# A nanobody against a Saccharothrix IPT/TIG domain protein

The starting design is a 112-residue nanobody set against an IPT/TIG domain-containing protein from Saccharothrix, possibly a single domain of it.

Target: MSQAPLSAPPIVAAFSSTAAPPSAAHLAAHPVAGQAGGEVRLSGEGFPAHGRVVFTFHGRPVGDTTADAVGRFAEVPVRVPESFGDAAPGTRFAIGATSGPVSAETRFVLTR

Starting nanobody: EVQLVESGGGLVQAGGSLRLSCVASGITISGLILAWYRQPPGNERDWVATIKGESTYYADSVKGRFTVSRDNAKNTLYLQMNSLEPEDTATYYCWDITHYIWGQGTLVTVSS

Structure prediction before any mutation:
Amino acid sequence: MSQAPLSAPPIVAAFSSTAAPPSAAHLAAHPVAGQAGGEVRLSGEGFPAHGRVVFTFHGRPVGDTTADAVGRFAEVPVRVPESFGDAAPGTRFAIGATSGPVSAETRFVLTR
Amino acid sequence: EVQLVESGGGLVQAGGSLRLSCVASGITISGLILAWYRQPPGNERDWVATIKGESTYYADSVKGRFTVSRDNAKNTLYLQMNSLEPEDTATYYCWDITHYIWGQGTLVTVSS
Repeated sequence: MSQAPLSAPPIVAAFSSTAAPPSAAHLAAHPVAGQAGGEVRLSGEGFPAHGRVVFTFHGRPVGDTTADAVGRFAEVPVRVPESFGDAAPGTRFAIGATSGPVSAETRFVLTR
Repeated sequence: EVQLVESGGGLVQAGGSLRLSCVASGITISGLILAWYRQPPGNERDWVATIKGESTYYADSVKGRFTVSRDNAKNTLYLQMNSLEPEDTATYYCWDITHYIWGQGTLVTVSS
């Protein structure tokens, strides 16, 4: 470690595991913009090994996968729900991935 | 070990209201991503609402009429359904997205 301060959080009295630690998981979407009904491929890391991962689009579940032995998944296809086709182009939505206590989000921009 | 049990369904006339409950056991619901789905007779399960933290999300067909909420002290997820229509007739399920666990469902019948 180094530093100038490398980041250890300060010790706060009386807590250990009562607050959930920040997630280290990462989620990426390809493409990061598209139409309702279009395919988006999701990749991630830092999820529980062999854990079921559920994907959401603006809170609506859109698919799932199982993370591999090292907590990763790659290029999992999901579809943007057709019901979002009425949103204005340029609207930003969160795509989420959740497995047990671990979650991550990324942005997706609706186009025409 | 983890169980979700829905209740509060029944027969109600159009324009009426019901509140559904989903009581969790074996897990604490705070911090979970939870959803309501419904399955109309002869049809697939349709997404109704999601709660994640303090954020709520709704299908277009129920916005303004249904409200999802949770009471962490009672370990219970709620769906308040107002202005019910015959098209709301379905078996309603709660879903713990975090642990990929479904409840057994509660039947709502809306008569005209």

Residues are numbered sequentially along each chain, without an antibody numbering scheme. Structures and effects on binding are computed estimates, and none has been measured.

The nanobody sits across several target strands and their adjoining loops. Its framework residues Y37 and W47 meet target P61, with W47 also covering G59 and R60. From CDR1, I33 rests on target T98. In CDR2, T50 hydrogen-bonds to the backbone of target G59, Y57 lies against target H58 and G59, and K52 forms a salt bridge with target E105. In CDR3, W95, I97 and Y100 gather around target V54, while binder T98 shares a backbone hydrogen bond with target G100.

Each round is compared with the reference, the best design up to that point.

## 1. L32N and T98N

After L32N and T98N, the binder likely binds far more loosely. No reliable pose emerges, so the new contacts are unknown. Binder T98 had lain against target G100, whereas L32 had no steady contact. The leucine may help shape CDR1, but the edits cannot be separated here.

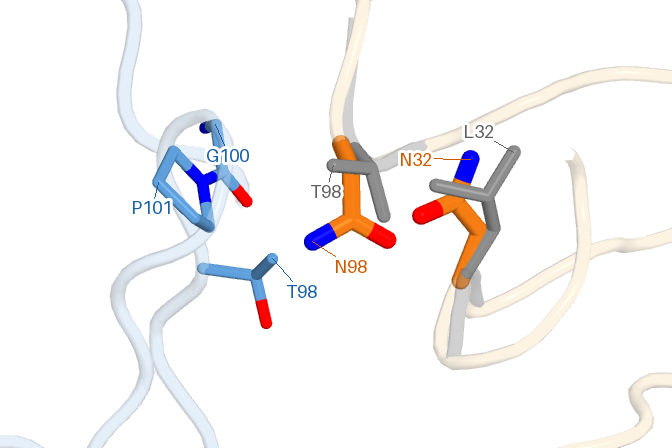
Binder L32N and T98N, overlaid on the earlier pose near target T98, G100 and P101, with old side chains gray, new ones orange and target residues blue. The close-ups each come from a single predicted structure, whose polar contacts are dashed; the text goes by what most predictions agree on, which may be fewer bonds.

## 2. T50N and T98N

Probably, T50N with T98N leaves the binder holding the target much less tightly. Its placement is again uncertain. Binder T50 had pressed against target G59 and hydrogen-bonded to its backbone. Asparagine can also donate a hydrogen bond, but its different reach may not suit so close an approach.

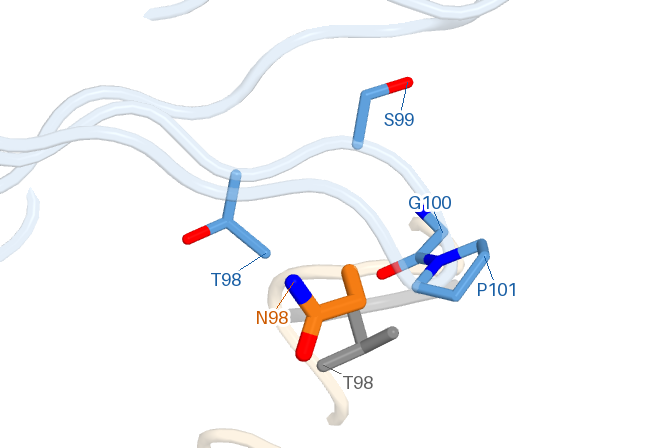
Binder T98N, overlaid on the earlier pose beside target T98, S99, G100 and P101.

## 3. T98N and Y100F

T98N with Y100F is predicted to be far stronger than the reference. Binder N98 keeps the backbone pairing with target G100, adds a hydrogen bond to that residue's backbone and reaches target T98. Binder F100 gives up the tyrosine's hydrogen bond to target R52 but still lies against R52 and V54, and now meets D64.

An amide suits an exposed loop backbone, and the ring seems not to need its hydroxyl, though neither edit can take sole credit. Both are carried forward. T98N is evidently acceptable in this pairing, which casts suspicion on L32N and T50N.

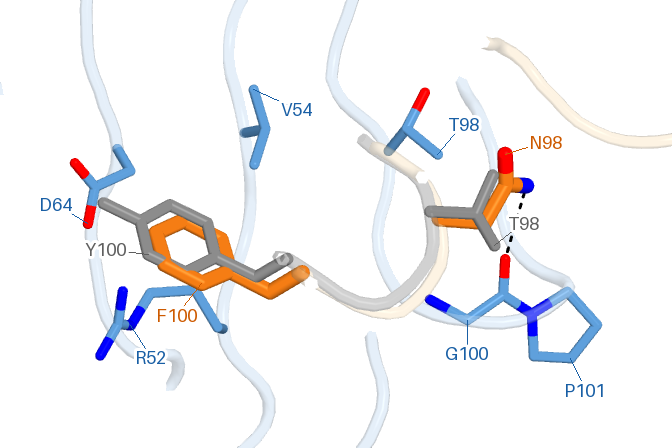
Binder T98N and Y100F among target R52, V54, D64, T98 and G100.

## 4. I33L and K52N

Swapping in I33L and K52N is expected to give a much weaker binder. L33 still touches target T98, and N52 trades the salt bridge to target E105 for a hydrogen bond to that same threonine.

The pose shifts, however. Binder W95 leaves target V54, and N98 loses both target T98 and its backbone pairing with G100. New contacts, a salt bridge from binder D46 to target R60 and packing of I97 on target P61, apparently fail to compensate.

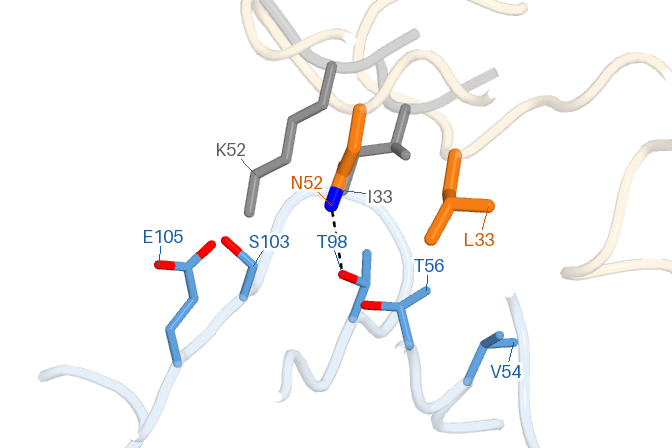
Binder I33L and K52N near target T98, S103 and E105.

## 5. I33L and T56K

Per the model, binding after I33L and T56K moves sharply downward. Binder position 56 has no steady contact before or after, and L33 stays on target T98. Yet binder W95 and N98 suffer the same losses as in round 4, and D46 and I97 make the same gains. This points to the shared edit, I33L: moving the side chain's branch outward may change how neighboring CDR3 sits.

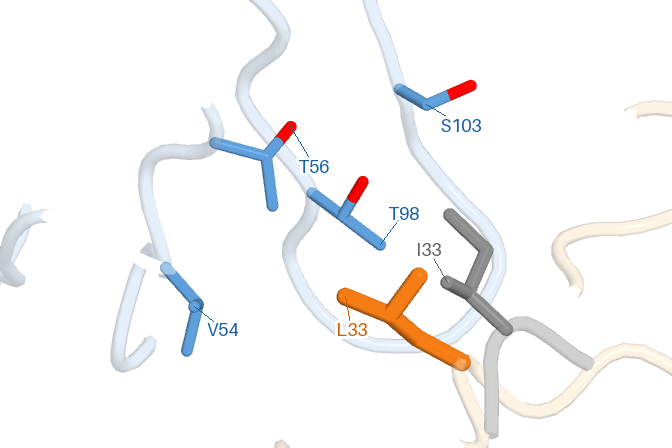
Binder I33L near target V54, T56, T98 and S103.

## 6. I33L and E54A

After I33L and E54A, the binder likely binds far more loosely, and the model cannot place it reliably. Binder E54 had no lasting contact to lose, so the likelier cause is again the replacement of isoleucine against target T98.

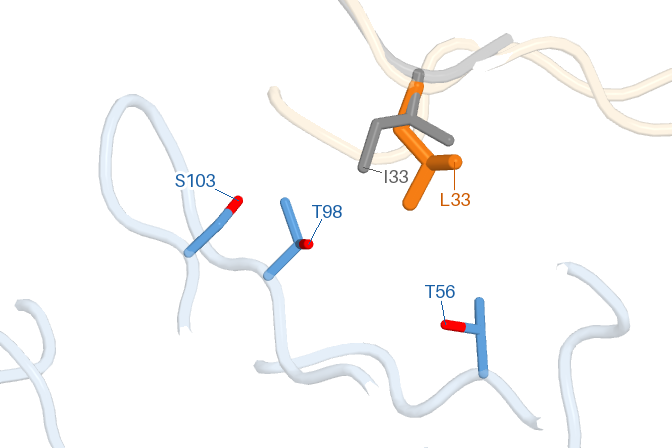
Binder I33L, overlaid on the earlier pose near target T56, T98 and S103.

## 7. E54A and T56K

Probably, E54A with T56K leaves the binder holding the target about as tightly. Neither CDR2 position engages the target steadily in either form, and the reference stays. Since these edits are tolerated together, I33L becomes the best explanation for rounds 5 and 6.

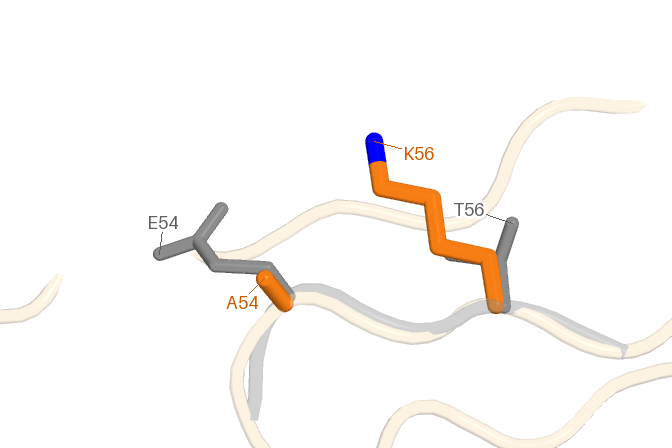
Binder E54A and T56K, with no target residue near enough to draw.

## 8. I97T and N98E

I97T with N98E is predicted to be far weaker than the reference, with no dependable pose. Threonine offers less hydrophobic surface than the isoleucine that covered target V54. Glutamate brings a charge and cannot donate a side-chain hydrogen bond to the backbone of target G100. Either change could be responsible.

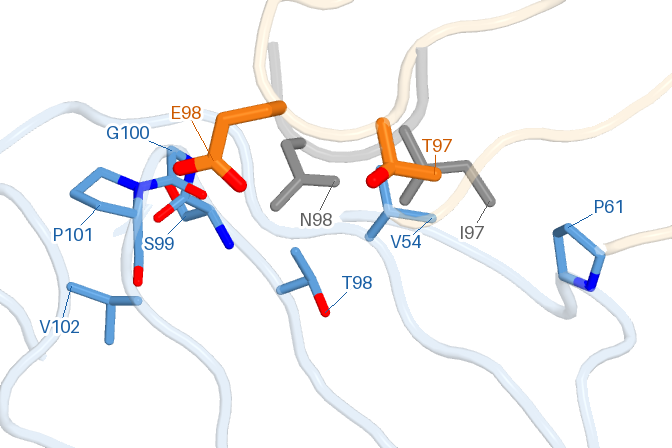
Binder I97T and N98E, overlaid on the earlier pose near target V54, T98 and G100.

## 9. L32N and F100H

Swapping in L32N and F100H is expected to weaken binding greatly, and the pose becomes uncertain. Binder F100 had lain across target R52, V54 and D64, where a smaller, more polar ring may pack poorly. L32N also featured in the loss of round 1, however, so histidine cannot be judged alone.

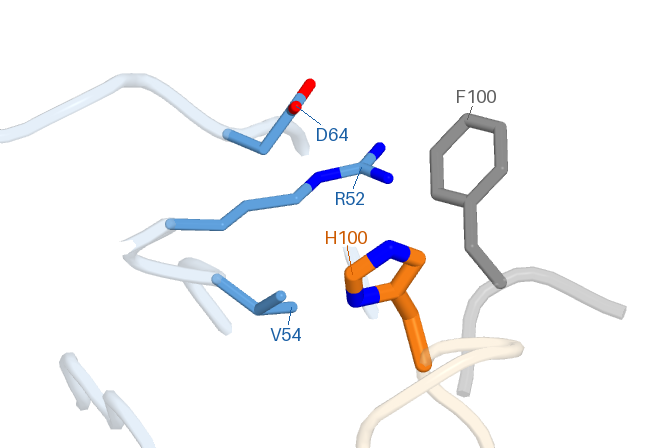
Binder F100H beside target R52, V54 and D64.

## 10. K52N and T56K

Per the model, binding after K52N and T56K moves upward. Binder position 52 loses its salt bridge with target E105, and neither new residue makes a steady contact, so the contacts do not explain the gain. The salt bridge appears dispensable, perhaps because an exposed ion pair gains little over being surrounded by water. Both edits join the reference.

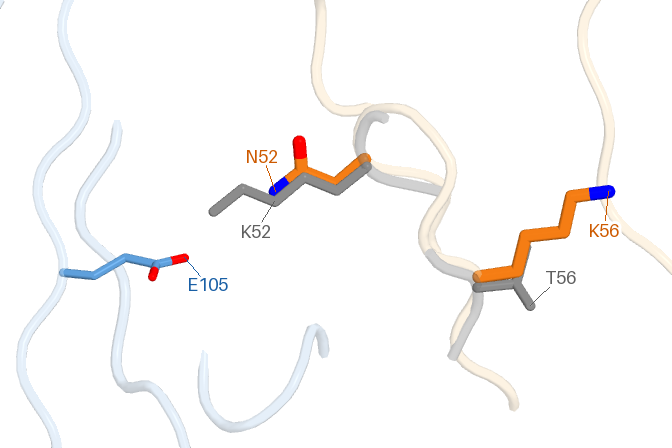
Binder K52N and T56K, with target E105.

## 11. I97L and F100W

After I97L and F100W, the binder likely binds much as before. In the current reference, I97 touches target V54 and T98; leucine keeps only V54. Binder W100 meets target R52, V54 and D64, just as phenylalanine does. Preserving an aliphatic chain and an aromatic ring seems sufficient, but brings no advantage, and the reference is unchanged.

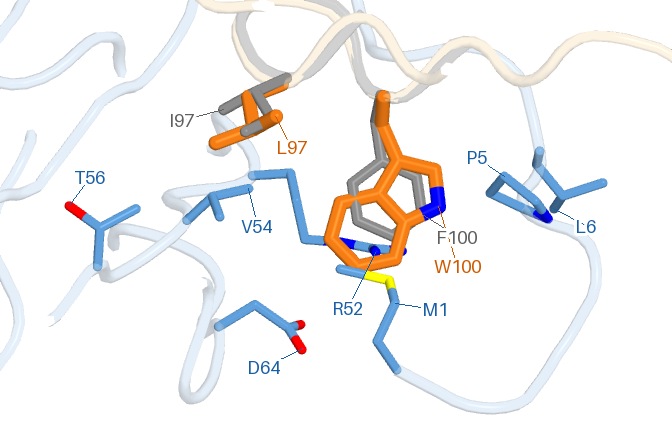
Binder I97L and F100W near target R52, V54 and D64, with the old binder overlaid on the new pose.

## 12. I33P and Y57M

Probably, I33P with Y57M leaves the binder holding the target far less tightly. No trustworthy pose remains. Proline constrains the CDR1 backbone and replaces the isoleucine that met target T98, while methionine removes the flat ring lying on target H58 and G59. Both could contribute.

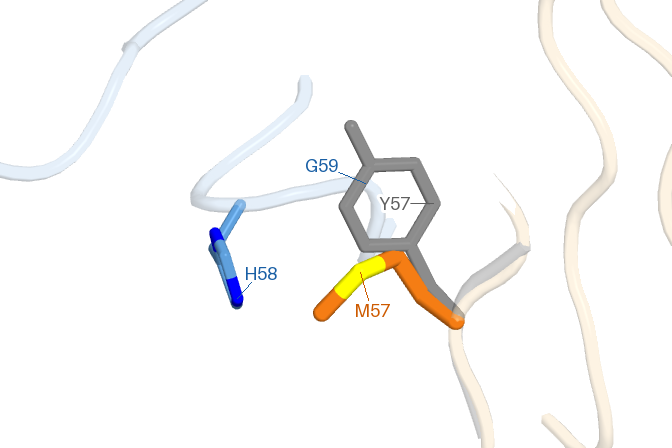
Binder Y57M, overlaid on the earlier pose beside target H58 and G59.

## 13. T50V and W95E

T50V with W95E is predicted to be far weaker than the reference, and its placement is unresolved. Valine resembles threonine in shape but lacks a hydroxyl to bond with the backbone of target G59. Glutamate replaces a broad ring on target V54 and P61 with a charge, probably a poor match for those nonpolar residues.

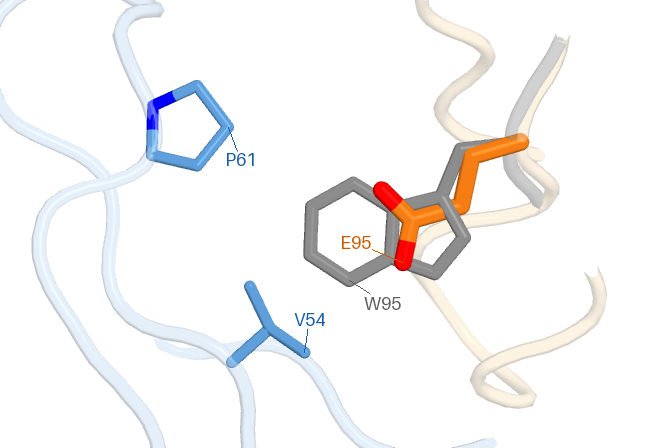
Binder W95E, overlaid on the earlier pose beside target V54 and P61.

## 14. Y57W and I97A

Swapping in Y57W and I97A is expected to give a much weaker binder, again without a settled pose. Alanine removes most of the side chain that reached target V54 and T98. Tryptophan stays aromatic but may be too bulky beside target H58 and G59. Their separate effects are unknown.

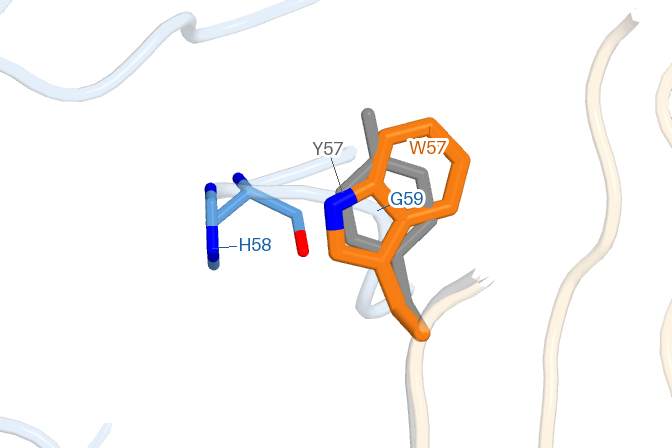
Binder Y57W, overlaid on the earlier pose beside target H58 and G59.

## 15. I33F and F100M

Per the model, binding after I33F and F100M moves steeply downward, and the pose is lost. Phenylalanine adds bulk against target T98, at a position where even leucine fared badly. Methionine replaces the ring over target R52, V54 and D64 with a flexible chain. Hydrophobicity alone seems insufficient for at least one of these positions.

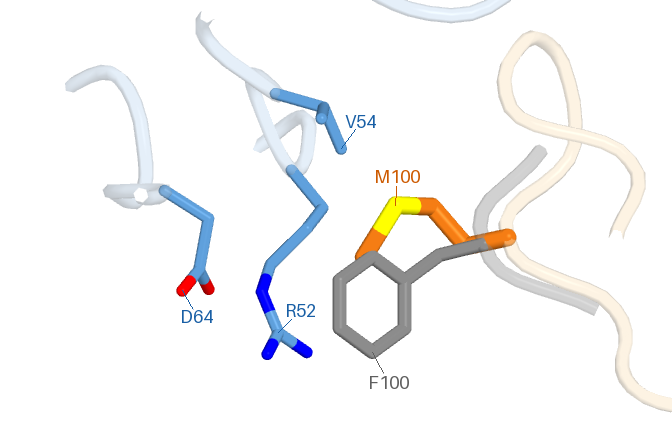
Binder F100M beside target R52, V54 and D64.

## 16. N98K and F100W

After N98K and F100W, the binder likely binds far more loosely, with no reliable pose. Tryptophan was tolerated in round 11, which makes lysine the main suspect. Its long, charged chain probably cannot reproduce asparagine's close fit against target T98 and G100.

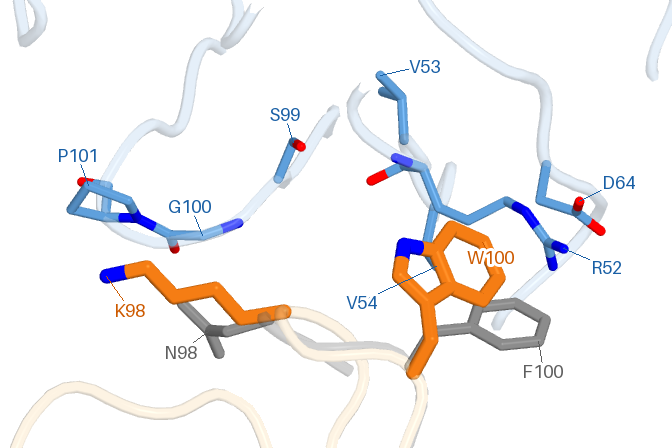
Binder N98K and F100W, overlaid on the earlier pose near target R52, V54, D64 and G100.

## 17. I97Y and F100L

Probably, I97Y with F100L leaves the binder holding the target much less tightly. The model finds no convincing placement. Tyrosine may crowd the space that isoleucine filled beside target V54 and T98, while leucine lacks the flat face that lay against target R52.

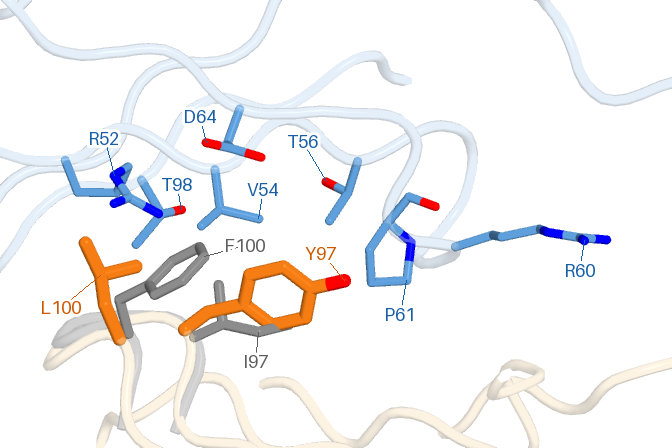
Binder I97Y and F100L, overlaid on the earlier pose near target R52, V54, D64 and T98.

## What the target favors

The best design is the reference from round 10, carrying K52N, T56K, T98N and Y100F. Its interface is modelled with confidence, and it is predicted to bind far better than the start.

Final nanobody: EVQLVESGGGLVQAGGSLRLSCVASGITISGLILAWYRQPPGNERDWVATINGESKYYADSVKGRFTVSRDNAKNTLYLQMNSLEPEDTATYYCWDINHFIWGQGTLVTVSS

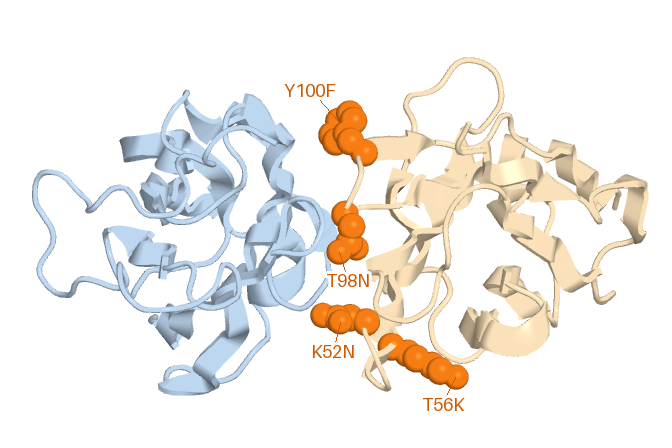
The final complex, with the target pale blue, the binder pale orange and side chains that differ from the start shown as orange spheres.

The predictions favor nonpolar cover over target V54 and P61, supplied by binder W95, a medium-sized aliphatic residue at 97, and phenylalanine or tryptophan at 100, which also spans target R52 and D64. Framework Y37 and W47 complete the cover of P61, though neither was varied.

Around this patch, they favor binder I33 against target T98, N98 bonded to the backbone of target G100, and T50 and Y57 along the target's H58–G59 loop. Binder positions 52, 54 and 56 look more permissive, and the salt bridge to target E105 seems unnecessary.

Because edits came in pairs, individual verdicts remain inferences. The predictions argue most clearly against replacing binder I33, even with leucine. They also discourage charges at binder 95 or 98, small or bulky residues at 97, nonaromatic residues at 100, and asparagine in place of L32, despite that leucine's lack of steady contact with the target.